Nanobody design against Caulochytrium protostelioides profilin

The target is profilin from Caulochytrium protostelioides.

Target sequence: MNDLLNEGLLATKNIRHAAIVRRKDGAVKVMSPGNPFASKDFKMIEETFALADKTTPPTCGEPGFRFNDSKYTLVRCDDESIYAKNGKAGVVVTKTPQFYVAATYTTSMHASIAVEAVEKLSDYLRTKAAKSGS

Starting nanobody (both chains are numbered sequentially): QVQLQESGGGLVQAGGSLRLSCAASGSDFIYINRGWYRQAPGKQREFVAISGRRGGKYAGSVKGRFTISRDNAKNTVYLQMNSLEPEDTAVYYCNVQAYFDSYWGQGTQVTVSA

Every structure and binding outcome described here is computed, not measured.

Trial 1 makes Y31F/R53K/R54F/F100V in the starting nanobody. Y31 in CDR1 contacts target R76, E116 and E119. In CDR2, R53 forms salt bridges with target E119 and D123, and R54 with E80. F100 in CDR3 rests on a patch including target V75, Y83 and A111. Predicted binding is weaker, and the parent stays. No reliable pose emerges, so the responsible change is unknown.

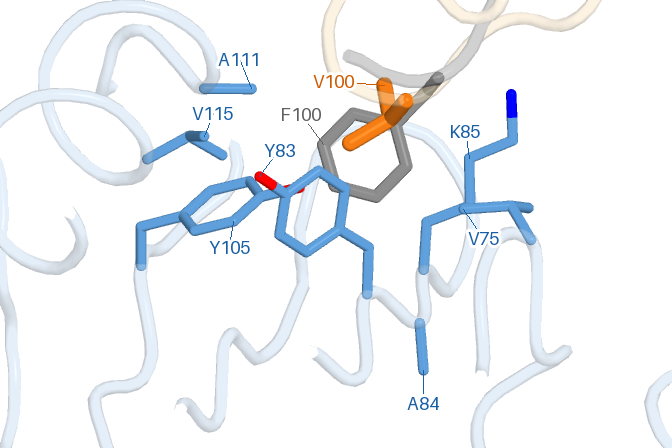
F100V (old side chain gray, new orange) among target V75, Y83, K85 and A111 (blue). Dashes in these pictures mark polar contacts in a single prediction; the text goes by what most predictions agree on, which may be fewer bonds.

Trial 2 tries N33Y/K57Y/Y99L. N33 in CDR1 hydrogen-bonds to target R76 and D78, K57 in CDR2 lies against target P58, and Y99 in CDR3 covers target S112 and V115. The set is predicted to destabilize the complex and is dropped. The binder's placement becomes uncertain, perhaps because several separate contacts are disturbed together.

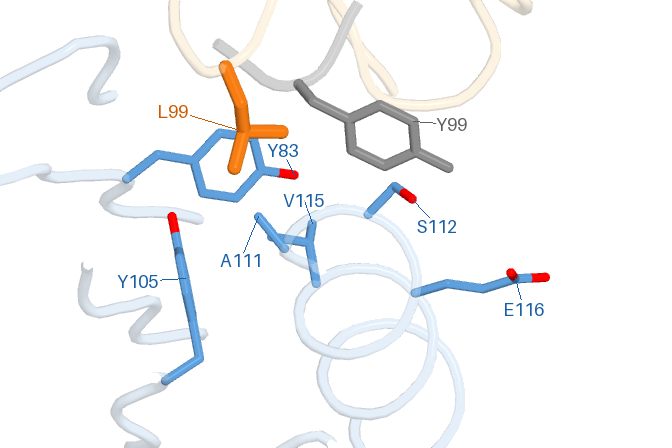
Y99L near target A111, S112, V115 and E116.

Trial 3 combines Y31F/G52R/Q97L/F100V. Y31 and F100 sit as in trial 1, G52 in CDR2 has no stable partner, and Q97 in CDR3 grazes target R76. Predicted binding is stronger, and this becomes the parent. R52 pairs with target D79, L97 packs against R76 and Y83, and V100 keeps Y83 and A111, while F31 has no steady contact. Binder D101 gains a salt bridge to target K85, and binder N33 loses its bond to D78. The added charge pairs and nonpolar packing may contribute, but no change is isolated.

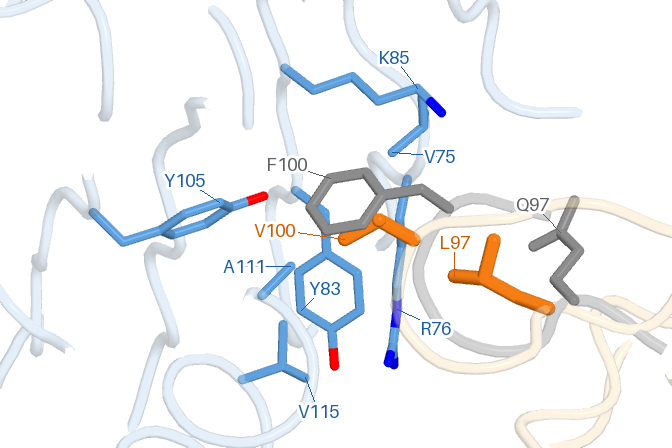
F100V and Q97L with target V75, R76, Y83 and A111.

Trial 4 introduces R54W/K57Q/Y99T. In this parent R54 has no lasting contact, K57 hydrogen-bonds to the backbone of target D53, and Y99 still covers target S112 and V115. The result is a large predicted loss, and the parent is kept. The model finds no convincing arrangement; losing the tyrosine's broad face is one possible cause.

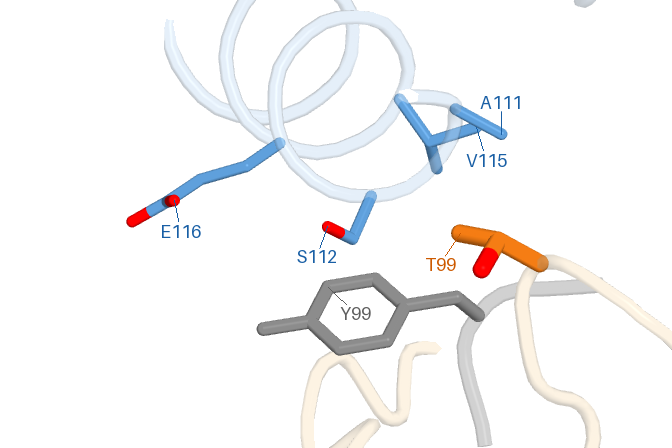
Y99T beside target S112, V115 and E116.

Trial 5 tests I30F/R53Q/V100T. I30 in CDR1 brushes target E116, R53 bridges to target E80 and D123, and V100 touches target Y83 and A111. Predicted binding is much weaker, so none is kept. There is no dependable pose to inspect, though glutamine cannot form salt bridges and threonine brings a hydroxyl to a largely nonpolar contact.

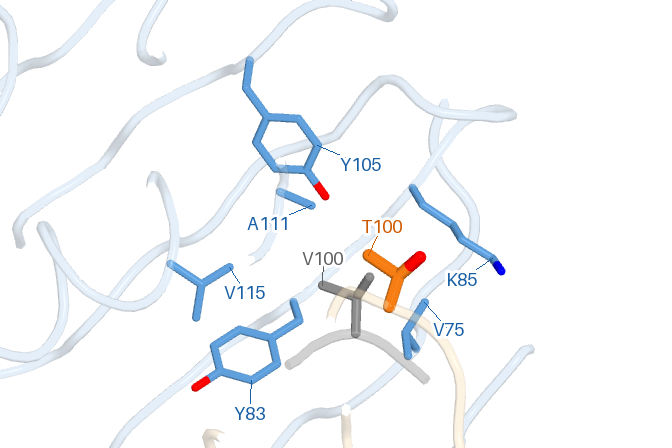
V100T among target V75, Y83, K85 and A111.

Trial 6 makes I30L/R53N/L97Y, altering the light touch of I30 on target E116, the salt bridges of R53, and the packing of L97 on target R76 and Y83. This is expected to hurt badly and is discarded. The complex is not modelled with confidence. Position 53 again loses its charge, but crowding by the larger Y97 is also plausible.

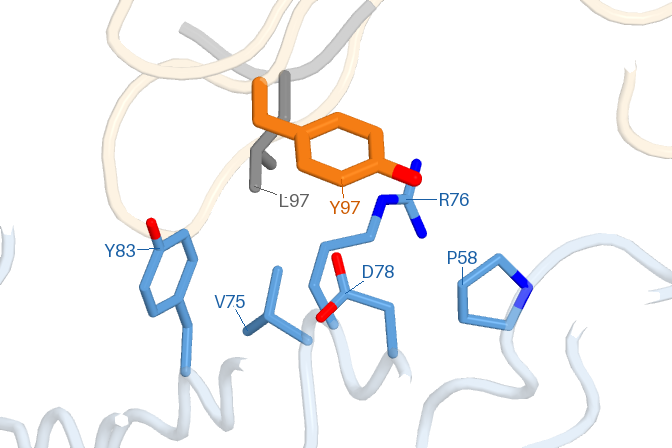
L97Y near target V75, R76, D78 and Y83.

Trial 7 tries R53Y/R54M/D101Y. R53 pairs with target E80 and D123, R54 has no regular partner, and D101 in CDR3 pairs with target K85. Predicted binding is sharply reduced, leaving the parent in place. No trustworthy pose results. Removing salt bridges from both loops could explain this, although R53 is never changed alone.

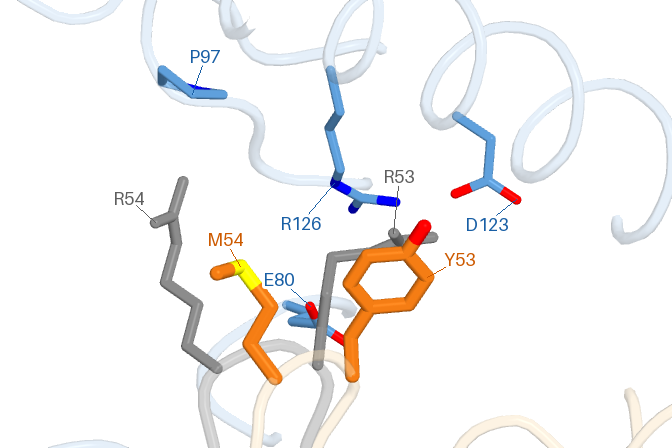
R53Y and R54M, laid onto the parent's pose, with target E80, D123 and R126.

Trial 8 is the single change V100I, where the valine meets target Y83 and A111. It is predicted to destabilize the complex and is not kept. The docking becomes uncertain. Since phenylalanine occupies this spot in the starting design, size alone is a poor explanation; isoleucine's shape may fit less well.

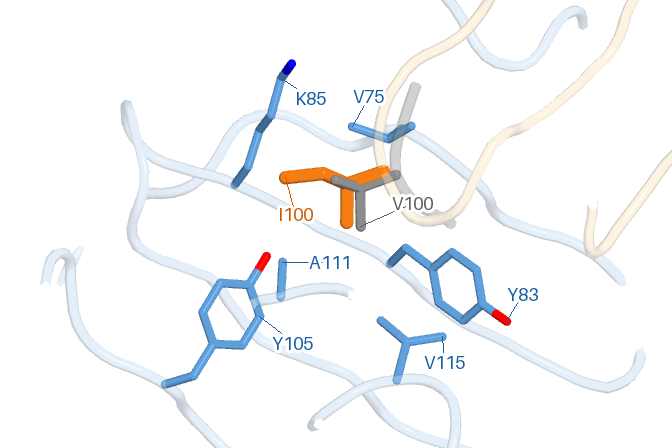
V100I with target V75, Y83, Y105 and A111.

Trial 9 makes S102Y at a CDR3 serine with no steady target contact. Predicted binding is essentially unchanged, and the parent stays. Y102 packs against target V75 and hydrogen-bonds to its backbone, and binder V100 picks up target K85. Extra contacts evidently need not bring a predicted benefit.

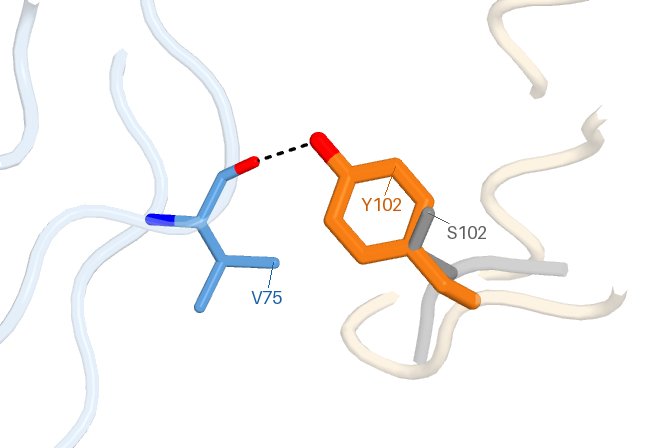
S102Y next to target V75.

Trial 10 tests R52Y, replacing the arginine that forms a salt bridge with target D79. Predicted binding is improved, and the variant becomes the parent. Y52 lies against target D78, and binder N33 regains its hydrogen bond to that residue. The ring's packing and the restored bond probably outweigh an exposed charge pair.

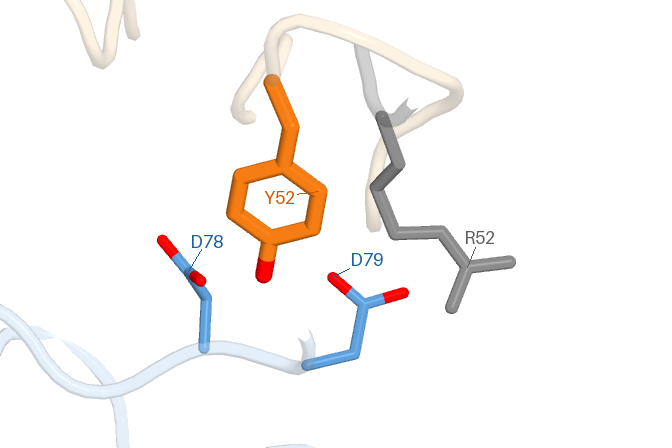
R52Y beside target D78 and D79.

Trial 11 makes L97A, shortening the side chain that packs against target R76 and Y83. The predicted loss is large, so leucine stays. The binder has no well-defined placement. Alanine probably cannot reach the tyrosine ring and the arginine's nonpolar stem, leaving a gap.

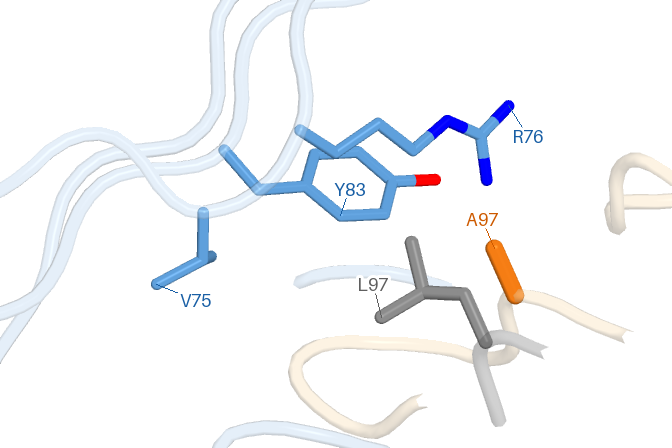
L97A with target V75, R76 and Y83.

Trial 12 combines Y52F/K57L/L97P/Y99R. Y52 rests on target D78, K57 bonds to the backbone of target A52 and D53, L97 meets target R76 and Y83, and Y99 covers target S112 and V115. Predicted binding is far weaker, and the set is dropped. No credible pose remains. Leucine cannot replace the lysine's hydrogen bonds and proline may distort CDR3, but the effects cannot be separated.

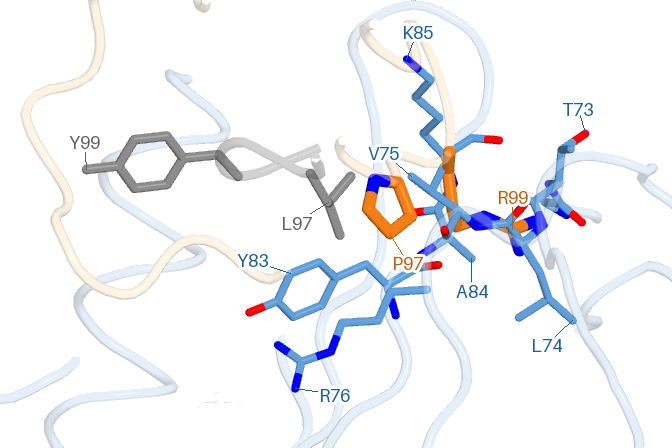
Y99R and L97P, laid onto the parent's pose, with target V75, R76, Y83 and K85.

Trial 13 tests Y99L alone, at the contact with target S112 and V115. It is expected to hurt greatly, and tyrosine is retained. The model cannot place the binder reliably, which suggests that a nonpolar side chain is not enough on this helix.

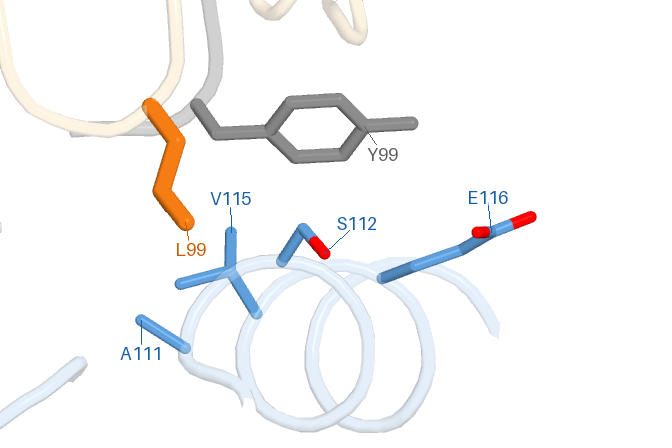
Y99L near target S112, V115 and E116.

Trial 14 puts Y99N at the same contact with target S112 and V115. Predicted binding is reduced, so the parent stays. N99 keeps S112 but loses V115, and binder V100 loses target A111, although binder R53 gains a salt bridge to target E119. Tyrosine's long, flat side chain seems to span this surface better than either asparagine or leucine.

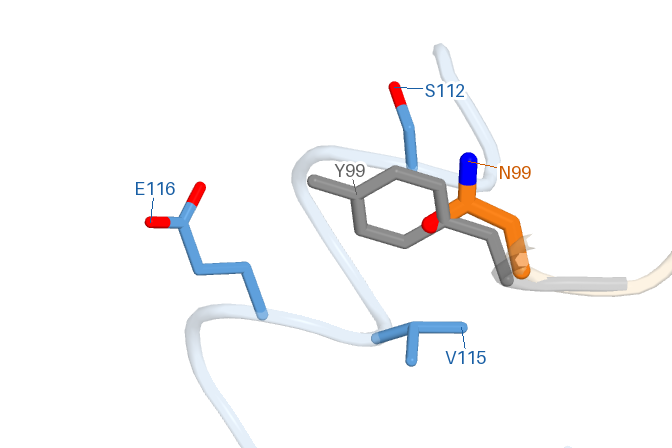
N99 replacing Y99 beside target S112, V115 and E116.

Trial 15 makes N33P/R54F/G55S. N33 touches target R76 and bonds to D78, R54 only skims target E80, and G55 in CDR2 has no stable contact. The set is predicted to stabilize the complex and is carried forward. P33 keeps R76, and F54 packs against target E80 and R126. The backbones of binder residues 53 to 55 and the S55 side chain now hydrogen-bond to E80. This grip may outweigh the contacts lost by L97 and V100 in CDR3, though credit cannot go to any one change.

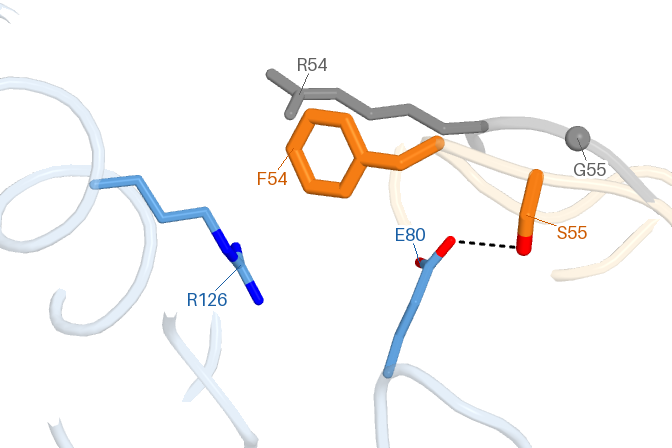
R54F and G55S with target E80 and R126.

Trial 16 tries P33F, where the proline lies against target R76. The outcome is a predicted loss, and proline stays. F33 finds no steady partner, binder F31 loses its backbone bond to R76, and CDR2 loses some hold on target E80 and R126. CDR3 recovers contacts with target Y83 and K85, but the bulky ring probably displaces the other loops.

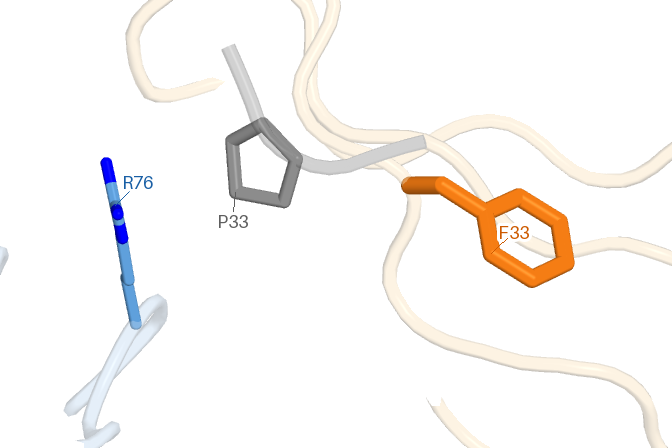
P33F next to target R76.

Trial 17 makes F54D. The phenylalanine packs against target E80 and R126, and its backbone bonds to E80. Predicted binding is stronger, giving a new parent. D54 keeps the backbone bond but brings a like charge near E80, S55 loses its bonds to E80, and binder F29 gains packing on target K120. These contacts do not readily explain the gain. A favorable charge near target R126 is conceivable, but no salt bridge appears.

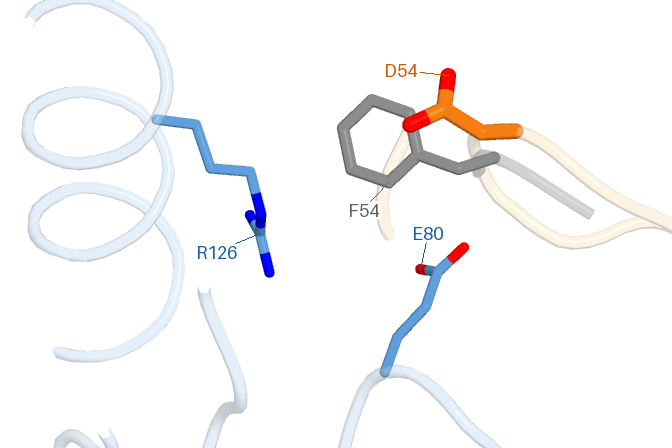
F54D with target E80 and R126.

Trial 18 tests Y52R, exchanging the tyrosine on target D78 for the earlier arginine. It is predicted to destabilize the complex severely and is not kept. No dependable pose is found. Arginine was tolerated in the trial 3 design, so the remodelled loops may rely more on the ring.

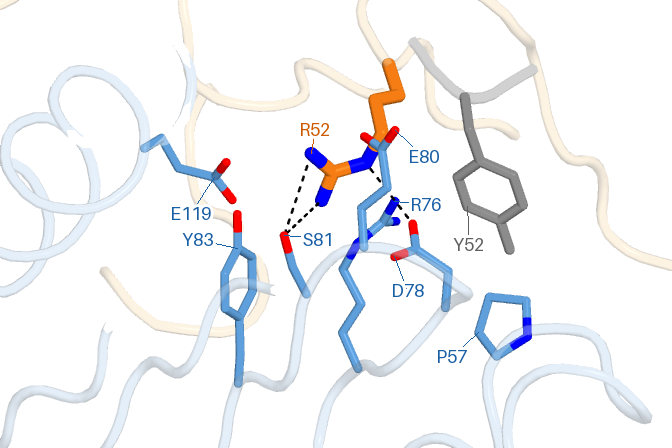
Y52R near target R76, D78, E80 and Y83.

The best design comes from trial 17 and carries Y31F/N33P/G52Y/R54D/G55S/Q97L/F100V. Its predicted binding is far stronger than that of the start, and its interface is modelled with confidence.

Final sequence: QVQLQESGGGLVQAGGSLRLSCAASGSDFIFIPRGWYRQAPGKQREFVAISYRDSGKYAGSVKGRFTISRDNAKNTVYLQMNSLEPEDTAVYYCNVLAYVDSYWGQGTQVTVSA

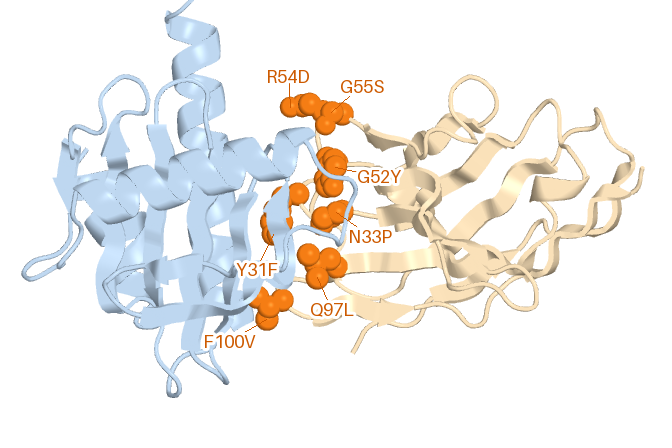
The final complex, with the target pale blue, the binder pale orange and side chains that differ from the start as orange spheres.

The predictions favor a binder whose CDR3 packs closely on this profilin: leucine at 97 against target R76 and Y83, tyrosine at 99 across S112 and V115, and valine at 100 among V75, Y83, K85 and A111. In CDR2 they favor tyrosine at 52 on target D78 and aspartate over phenylalanine at 54, whose backbone bonds to E80. Binder R53, which pairs with target E80, E119 and D123, and binder K57, which bonds to target backbone, appear worth keeping, although neither is tested alone. In CDR1, compact P33 sits on target R76, while F29 and F31 lie along the helix bearing E116, E119 and K120.

The predictions argue against alanine at 97, leucine or asparagine at 99, isoleucine at 100, phenylalanine at 33 and a return to arginine at 52. A larger side chain or an extra salt bridge is not in itself expected to help.